Scientist: The target is a RidA family protein from Cellulomonas: MTTDEPVWSEPQPVPDGTWHRTATVRCAHRGCPDGTLVVNVMTKEDGPVPPSTQALVTHVGATAREVLDDALAYLVATARADPSSVGLDGDAVVEVALVELSLVVDESDEWLVHVGECPFPAADPYGIAVRMRGLQPVGLELLEDVQEL

The starting minibinder is: MQVLLSRETLPDGDTVREIWANLDDDGNRLYAFAMDTRYPPDGRQPVARFFFVELDENDEVLSSQFIGRRLAPPR

Predicted starting complex, target first:
């Protein structure tokens, strides 16, 4: 039953002219309700999911527990090192126990772990994302603030 | 077919939210998206944020998933 290949939804056009698909992968992680992780895939065209995107999602799925823990550890470490960067004061307790995780993958060489239900002020209302290159966290995306593009 | 359900300026005064639905050939809603475009007052390039959304019966957003950001055309 379980395969290395994700089962993709049918592509849907997004108002910007790109295409959105989802897949789910098995993930035994506290941020994955019902043992599944939703992967959002964005492509320029409605054709087949690019092989590089399929390979990434398959690879992440095979190591999802470790990859998600690494992303969350990066988020926590970054917030502890600079609490104001996520809207916390210096006295705040930094933890992310009750989160909802999903992935955002497009055709670039970076992708996102989206941390829903993140308790940090900078995550209100859109959440916060950990930017990934390969399997390595490389930064945070503050989805509320367009100034950081 | 994509249809615009609503457009409003958010309380920050600079962000316009549009709610869109994708319809099948029979007019049933297949999917909905939100697009939040911020137009910085200093004239920098606007950025649109896209969300896959679930709507209630009044077309209010029940849940959303961030799916990306794109450069947007100016106003």
């Amino acid at each position: 039953m379980t395969t290395d290949e994700p089962v993709w939804s049918e592509p849907q056009p997004v108002p910007d002219g790109t295409w959105h698909r989802t897949a789910t992968v098995r993930c035994a992680h506290r941020g994955c309700p019902d043992g599944t992780l939703v992967v959002n895939v964005m492509t320029k065209e409605d054709g087949p999911v690019p092989p590089s995107t399929q390979a990434l999602v398959t690879h992440v799925g095979a190591t999802a527990r470790e990859v998600l823990d690494d992303a969350l550890a990066y988020l926590v470490a970054t917030a502890r090192a600079d609490p104001s960067s996520v809207g916390l004061d210096g006295d705040a307790v930094v933890e992310v126990a009750l989160v909802e995780l999903s992935l955002v993958v497009d055709e670039s060489d970076e992708w996102l772990v989206h941390v829903g239900e993140c308790p940090f002020p900078a995550a209100d209302p859109y959440g916060i994302a950990v930017r990934m290159r390969g399997l390595q966290p490389v930064g945070l995306e503050l989805l509320e603030d367009v100034q950081e593009l | 077919m994509q249809v615009l359900l609503s457009r409003e300026t958010l309380p920050d005064g600079d962000t316009v939210r549009e709610i869109w639905a994708n319809l099948d050939d029979d007019g049933n809603r297949l999917y909905a998206f939100a697009m939040d475009t911020r137009y910085p007052p200093d004239g920098r390039q606007p950025v649109a944020r896209f969300f896959f959304v679930e709507l209630d019966e009044n077309d209010e957003v029940l849940s959303s998933q961030f799916i990306g950001r794109r450069l947007a055309p100016p106003r």

Where do they meet?

Colleague: The binder's strands cover target Gln12 to Asp16, a neighbouring surface around target His20, Asn40 and Met42, and a largely nonpolar patch of target Val104, Leu112, His114 and Leu143. Target loops contribute Tyr126 and Val146. All structures and binding effects here are computed rather than measured, and may be mistaken.

Scientist: Binder Phe66Lys: keep or toss, binding-wise?

Colleague: Toss; predicted binding is far worse. On strand 5, the phenylalanine lies against target Val104, Leu112, His114 and Leu143. The mutant has no reliable placement, plausibly because a charged side chain suits that greasy patch poorly.

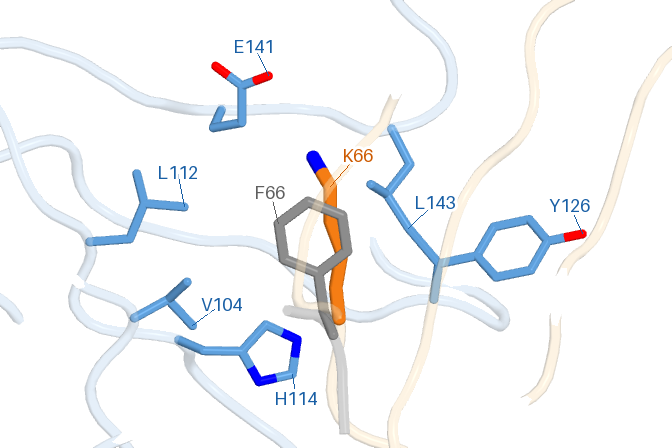
Phe66Lys, old side chain gray and new orange, with target residues including Val104, His114 and Leu143 in blue. Dashes in these pictures mark polar contacts in a single prediction; the discussion ignores those that don't recur across predictions.

Scientist: Is binding better after Leu10Pro + Trp20Leu + Asn22Ser + Arg44Asn, or not?

Colleague: Not. It's predicted to be far worse. On strand 2, Trp20 rests on target Pro15, while Asn22 hydrogen-bonds to target Gln12 and the Pro13 backbone. The two loop positions make little contact. Shortening the strand residues may be the cause, but the mutant's pose is uncertain and the mutations come together.

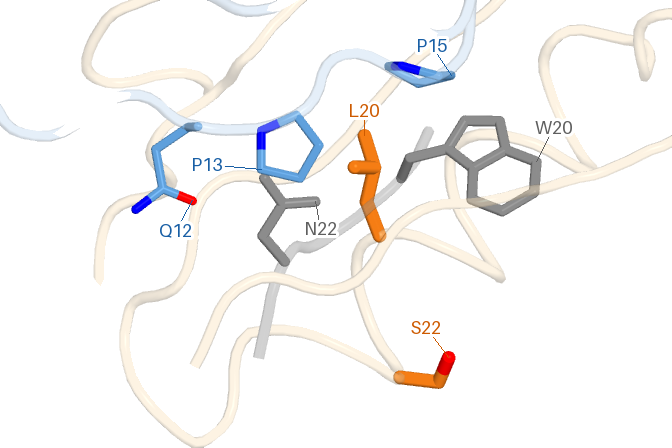
Asn22Ser and Trp20Leu, laid onto the earlier pose, beside target Gln12, Pro13 and Pro15.

Scientist: Is Val47Ser bad news for binding?

Colleague: No, the prediction is neutral. This strand 4 valine leans on target Val146, which serine only grazes, so that contact seems dispensable.

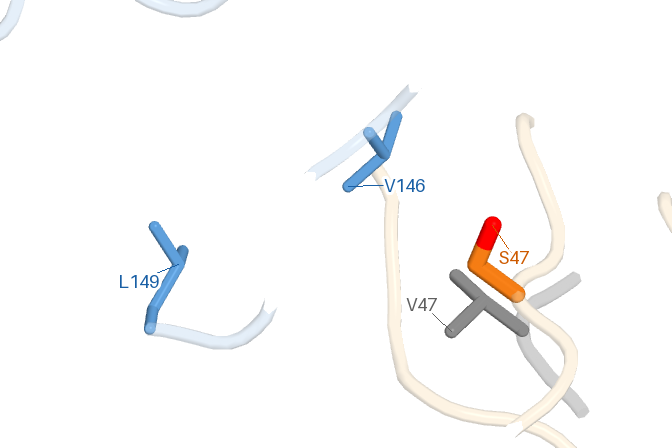
Val47Ser beside target Val146 and Leu149.

Scientist: Is the Phe33Tyr mutant expected to keep, gain or lose binding?

Colleague: Likely to gain, and it becomes the baseline. The strand 3 ring stays on target Pro15 and His20 and trades target Val14 for Gln12. Tyrosine also hydrogen-bonds to that histidine, which may help in this setting.

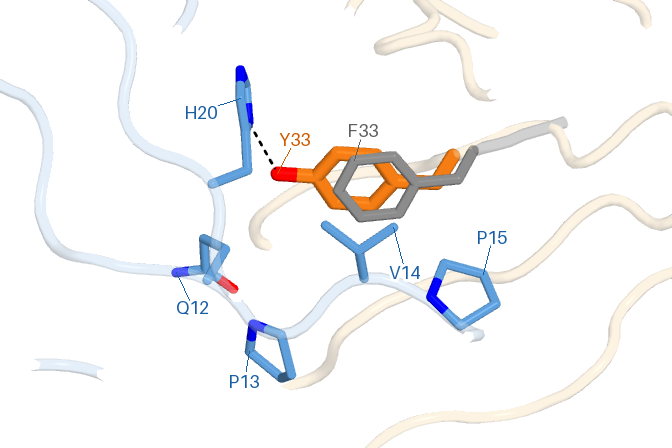
Phe33Tyr beside target Gln12, Val14, Pro15 and His20.

Scientist: Phe52Leu: keep or toss?

Colleague: Keep; predicted binding improves, making this the baseline. On strand 4, phenylalanine sits against target His20 and Thr22, whereas leucine just brushes the histidine. Binder Arg69 gains contact with target Leu112, but other contacts disappear, so the improvement has no clear explanation.

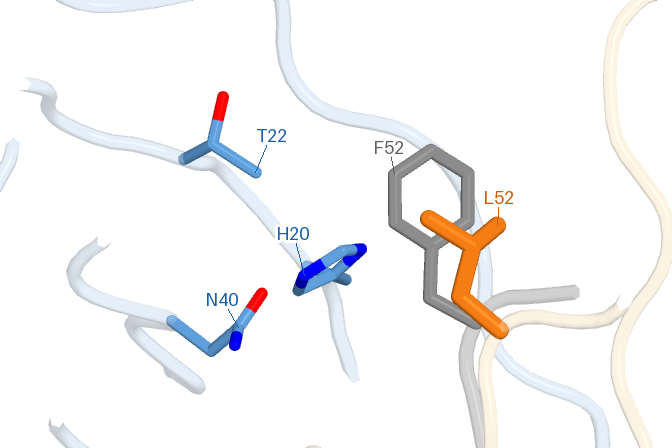
Phe52Leu beside target His20, Thr22 and Asn40.

Scientist: Is binding better after Gln2Met + Arg49Glu + Phe50Leu + Leu71Glu?

Colleague: No, it's modelled as worse. On strand 4, Glu49 lacks arginine's hydrogen bonds to the backbone of target Leu143 and Glu144, and Leu50 loses contact with target Asp16. Binder Met2 and Glu71 retain their positions' contacts. Added negative charge near an acidic target loop could hurt, though no mutation is isolated.

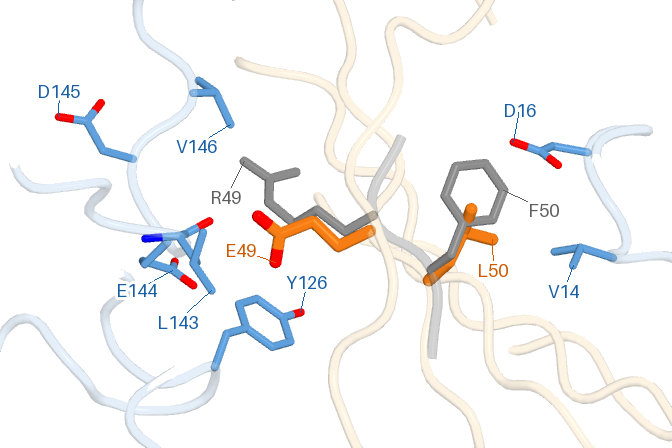
Arg49Glu and Phe50Leu beside target Val14, Asp16, Tyr126, Leu143 and Glu144.

Scientist: Real talk, is Ser64Arg bad news?

Colleague: No, predicted binding hardly moves, and the baseline stays. Serine on strand 5 has no lasting target contact. The longer arginine hydrogen-bonds to the backbone of target Pro125, with no evident benefit.

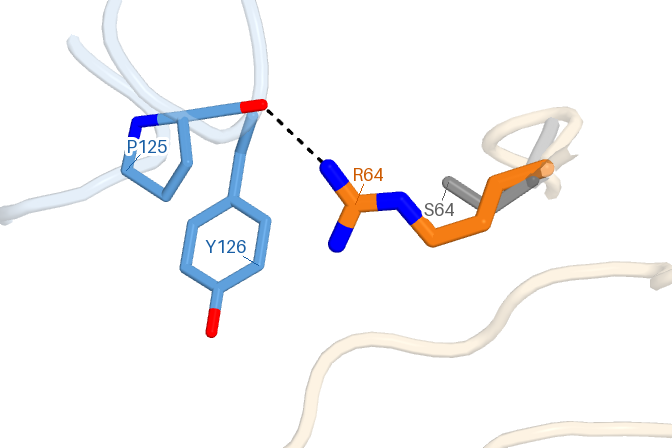
Ser64Arg beside target Pro125 and Tyr126.

Scientist: Should I expect Ile67Lys to keep, gain or lose binding?

Colleague: Likely to keep it, without replacing the baseline. Isoleucine on strand 5 nestles against target His20, Asn40 and Met42; lysine only skims them. The pose shifts, and new hydrogen bonds from binder Gln2 and Tyr31 to the target backbone may offset the losses, including binder Asn22's bond to target Gln12.

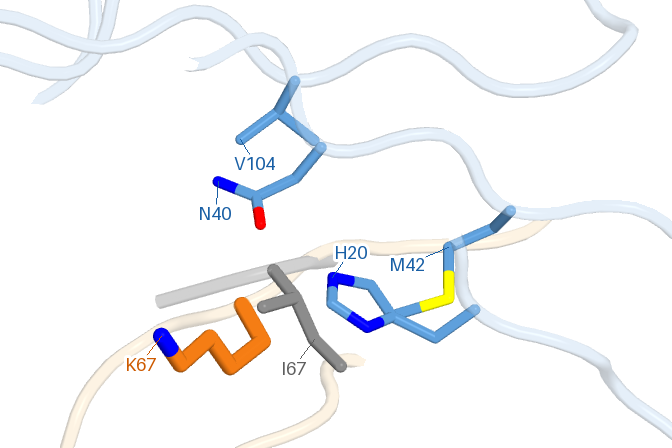
Ile67Lys beside target His20, Asn40, Met42 and Val104.

Scientist: Gln65Phe: keep or toss?

Colleague: Either. Predicted binding is about the same, so glutamine stays. This strand 5 position exchanges a hydrogen bond to target Asn40 for packing against target Val38, Asn40 and Ser102, apparently an even trade.

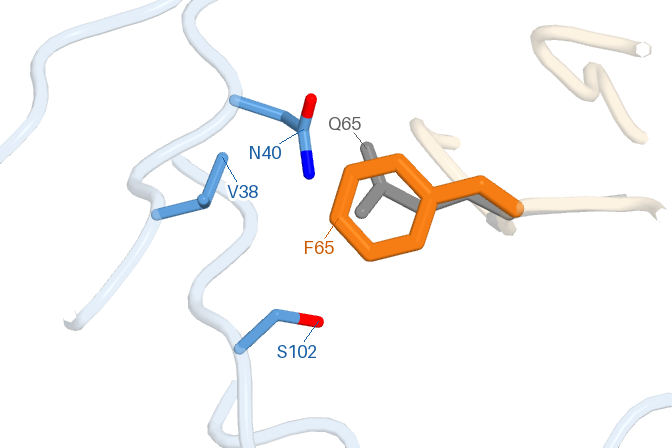
Gln65Phe beside target Val38, Asn40 and Ser102.

Scientist: Is binding better after Asn22Ile, or not?

Colleague: Not. The prediction is much worse. Isoleucine still touches target Pro13, but its hydrocarbon side chain cannot make asparagine's hydrogen bonds to target Gln12 and the Pro13 backbone. Losing both probably loosens strand 2's hold.

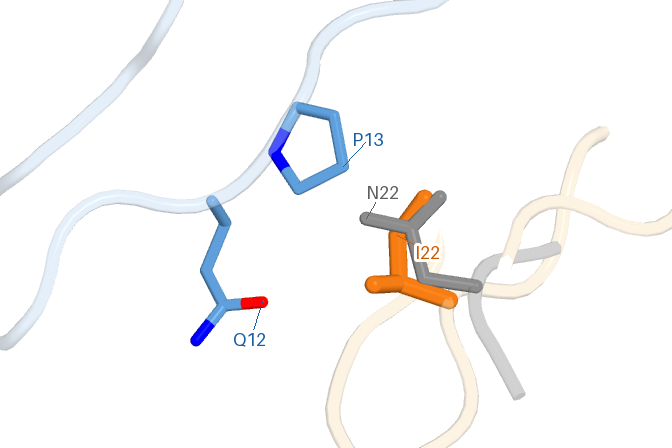
Asn22Ile beside target Gln12 and Pro13.

Scientist: Is Gln2Ile + Tyr31Gln + Tyr33Phe + Phe51Tyr bad news?

Colleague: Yes, predicted binding suffers badly. Binder Phe33 loses target His20, Tyr51 scarcely reaches target Tyr126, and Ile2 moves from target Pro13 to Val14 and Pro15. Binder Gln31 still meets target Gln12. Hydrogen bonds also vanish between binder Asn22 and target Pro13, and between binder Asp36 and target Tyr126. The damage may be cumulative.

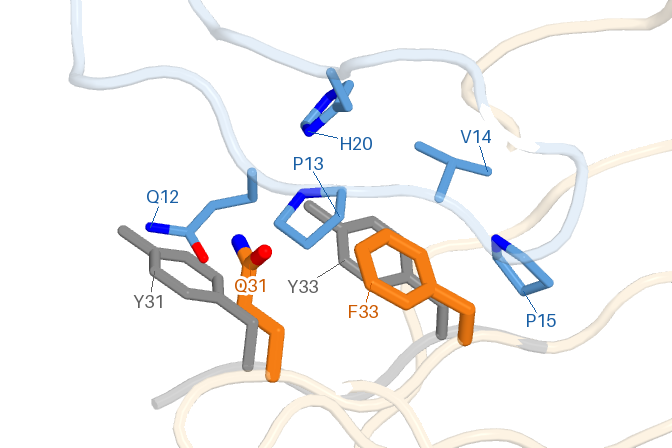
Tyr33Phe and Tyr31Gln beside target Gln12, Val14, Pro15 and His20.

Scientist: Would Gln2Ile + Phe50Tyr + Phe66Ile + Arg69His keep, gain or lose binding?

Colleague: Likely to lose a great deal. On strand 5, Ile66 no longer reaches target Val104, and His69 lacks arginine's salt bridge to target Glu141. Binder Tyr50 keeps phenylalanine's partners, while Ile2 again leaves target Pro13 and binder Asn22 loses its backbone bond there. Any of these losses could contribute.

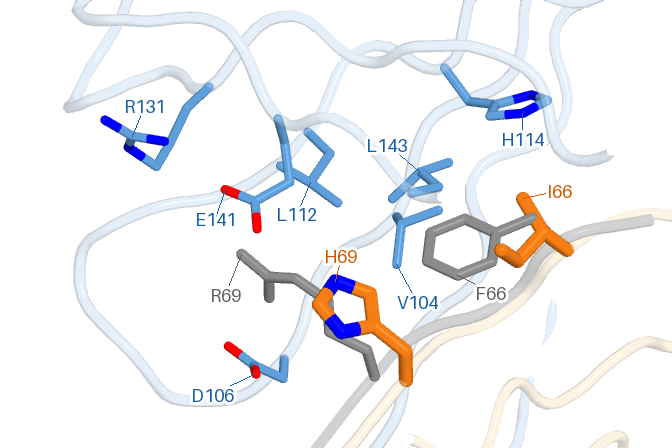
Arg69His and Phe66Ile beside target Val104, Leu112, His114, Glu141 and Leu143.

Scientist: Ala34Met + Arg49Leu + Phe50Ser + Ser64Arg: keep or toss?

Colleague: Keep; computed binding improves, and all four enter the baseline. Binder Leu49 gives up backbone hydrogen bonds but lies against target Tyr126 and Leu143, suitable neighbours for a nonpolar side chain. Binder Ser50 replaces ring packing with a hydrogen bond to target Asp16. Binder Arg64 again bonds to target Pro125, which was neutral alone, and Met34 on strand 3 makes no persistent contact. No single mutation can take the credit.

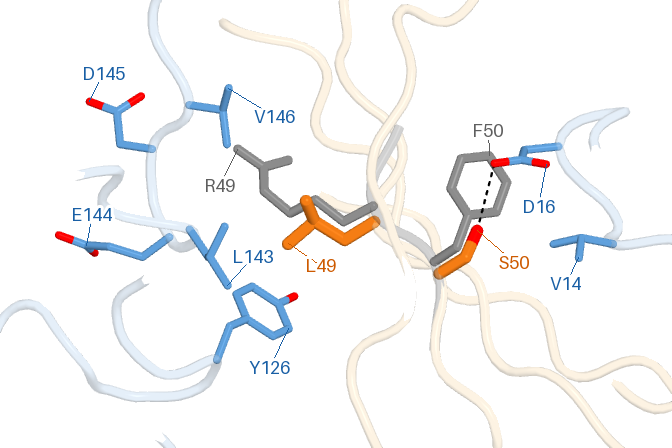
Arg49Leu and Phe50Ser beside target Val14, Asp16, Tyr126 and Leu143.

Scientist: Is binding better after Tyr33Phe alone?

Colleague: Not better; essentially unchanged in the prediction, so tyrosine stays. Phenylalanine holds target Val14 and Pro15 but loses target Gln12 and His20, hydrogen bond included. Tyrosine's earlier advantage therefore seems to depend on the surrounding residues.

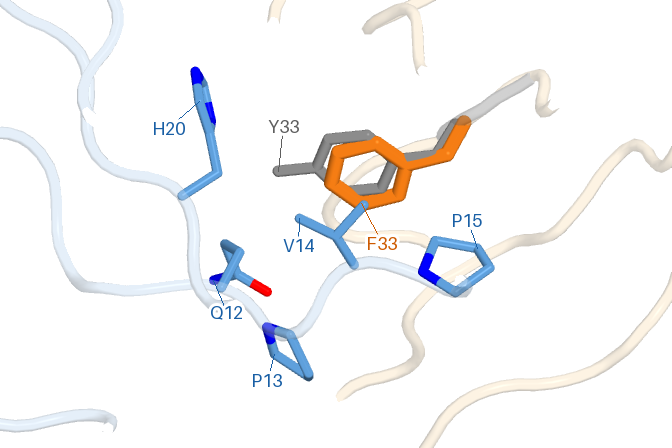
Tyr33Phe beside target Gln12, Val14, Pro15 and His20.

Scientist: Is Ile67His bad news for binding?

Colleague: Yes, predicted binding falls sharply. Histidine touches the same target Val14, His20, Asn40 and Met42, so local contacts don't explain it. Elsewhere, binder Arg38 and Arg44 lose salt bridges to target Asp145, and binder Ser50 loses its bond to target Asp16. Perhaps a rigid polar ring is harder to accommodate than flexible lysine, though the baselines differ.

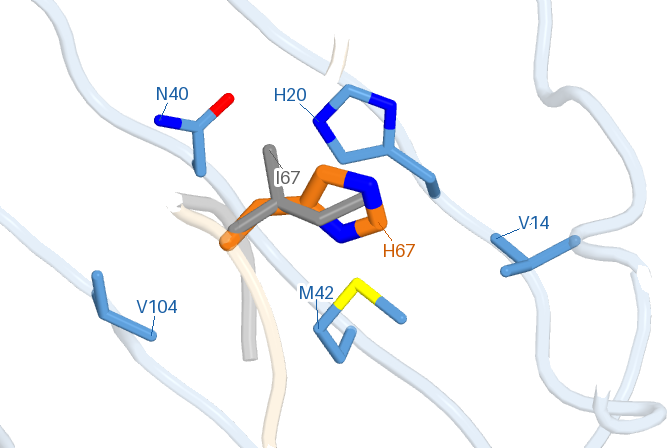
Ile67His beside target Val14, His20, Asn40 and Met42.

Scientist: Is the Gln65Met mutant expected to keep, gain or lose binding?

Colleague: Likely to keep it, and the baseline stands. Methionine drops the hydrogen bond to target Asn40 while touching target Val38 and Ser102. As with phenylalanine, packing seems an adequate substitute.

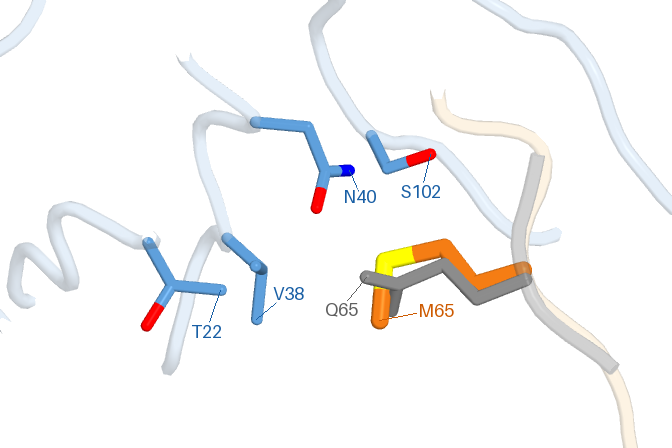
Gln65Met beside target Thr22, Val38, Asn40 and Ser102.

Scientist: Which design comes out best overall?

Colleague: The one carrying Phe33Tyr + Ala34Met + Arg49Leu + Phe50Ser + Phe52Leu + Ser64Arg, with a confidently modelled interface and far better predicted binding than the start: MQVLLSRETLPDGDTVREIWANLDDDGNRLYAYMMDTRYPPDGRQPVALSFLVELDENDEVLSRQFIGRRLAPPR

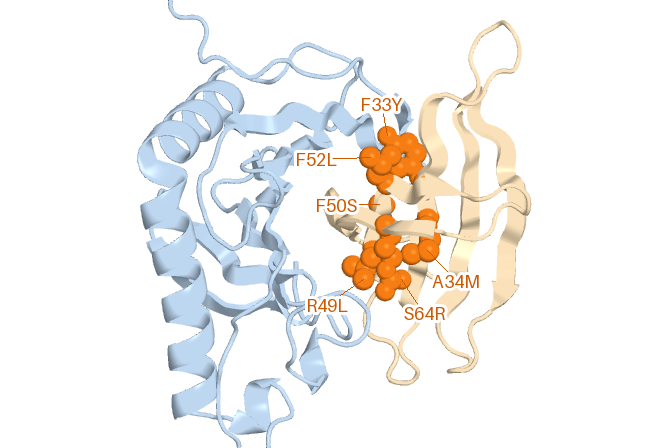
The whole final complex, target pale blue and binder pale orange, with side chains that differ from the start as orange spheres.

Scientist: What does this target want from a binder?

Colleague: The predictions most clearly favor binder Phe66, an aromatic ring against target Val104, His114 and Leu143, and binder Asn22, an amide bonding to target Gln12 and the Pro13 backbone. They also favor isoleucine at binder position 67, leucine over phenylalanine at 52, and tyrosine at 33, where phenylalanine sometimes does as well.

Combined mutants give weaker support for a nonpolar residue at binder position 49, a small hydrogen-bonding one at 50, tryptophan at 20 and arginine at 69, facing target Glu141. Binder positions 47, 64 and 65 tolerate the replacements tried.

The predictions argue against lysine at binder position 66, isoleucine at 22, histidine at 67 and, more tentatively, glutamate at 49 beside the target's acidic loop.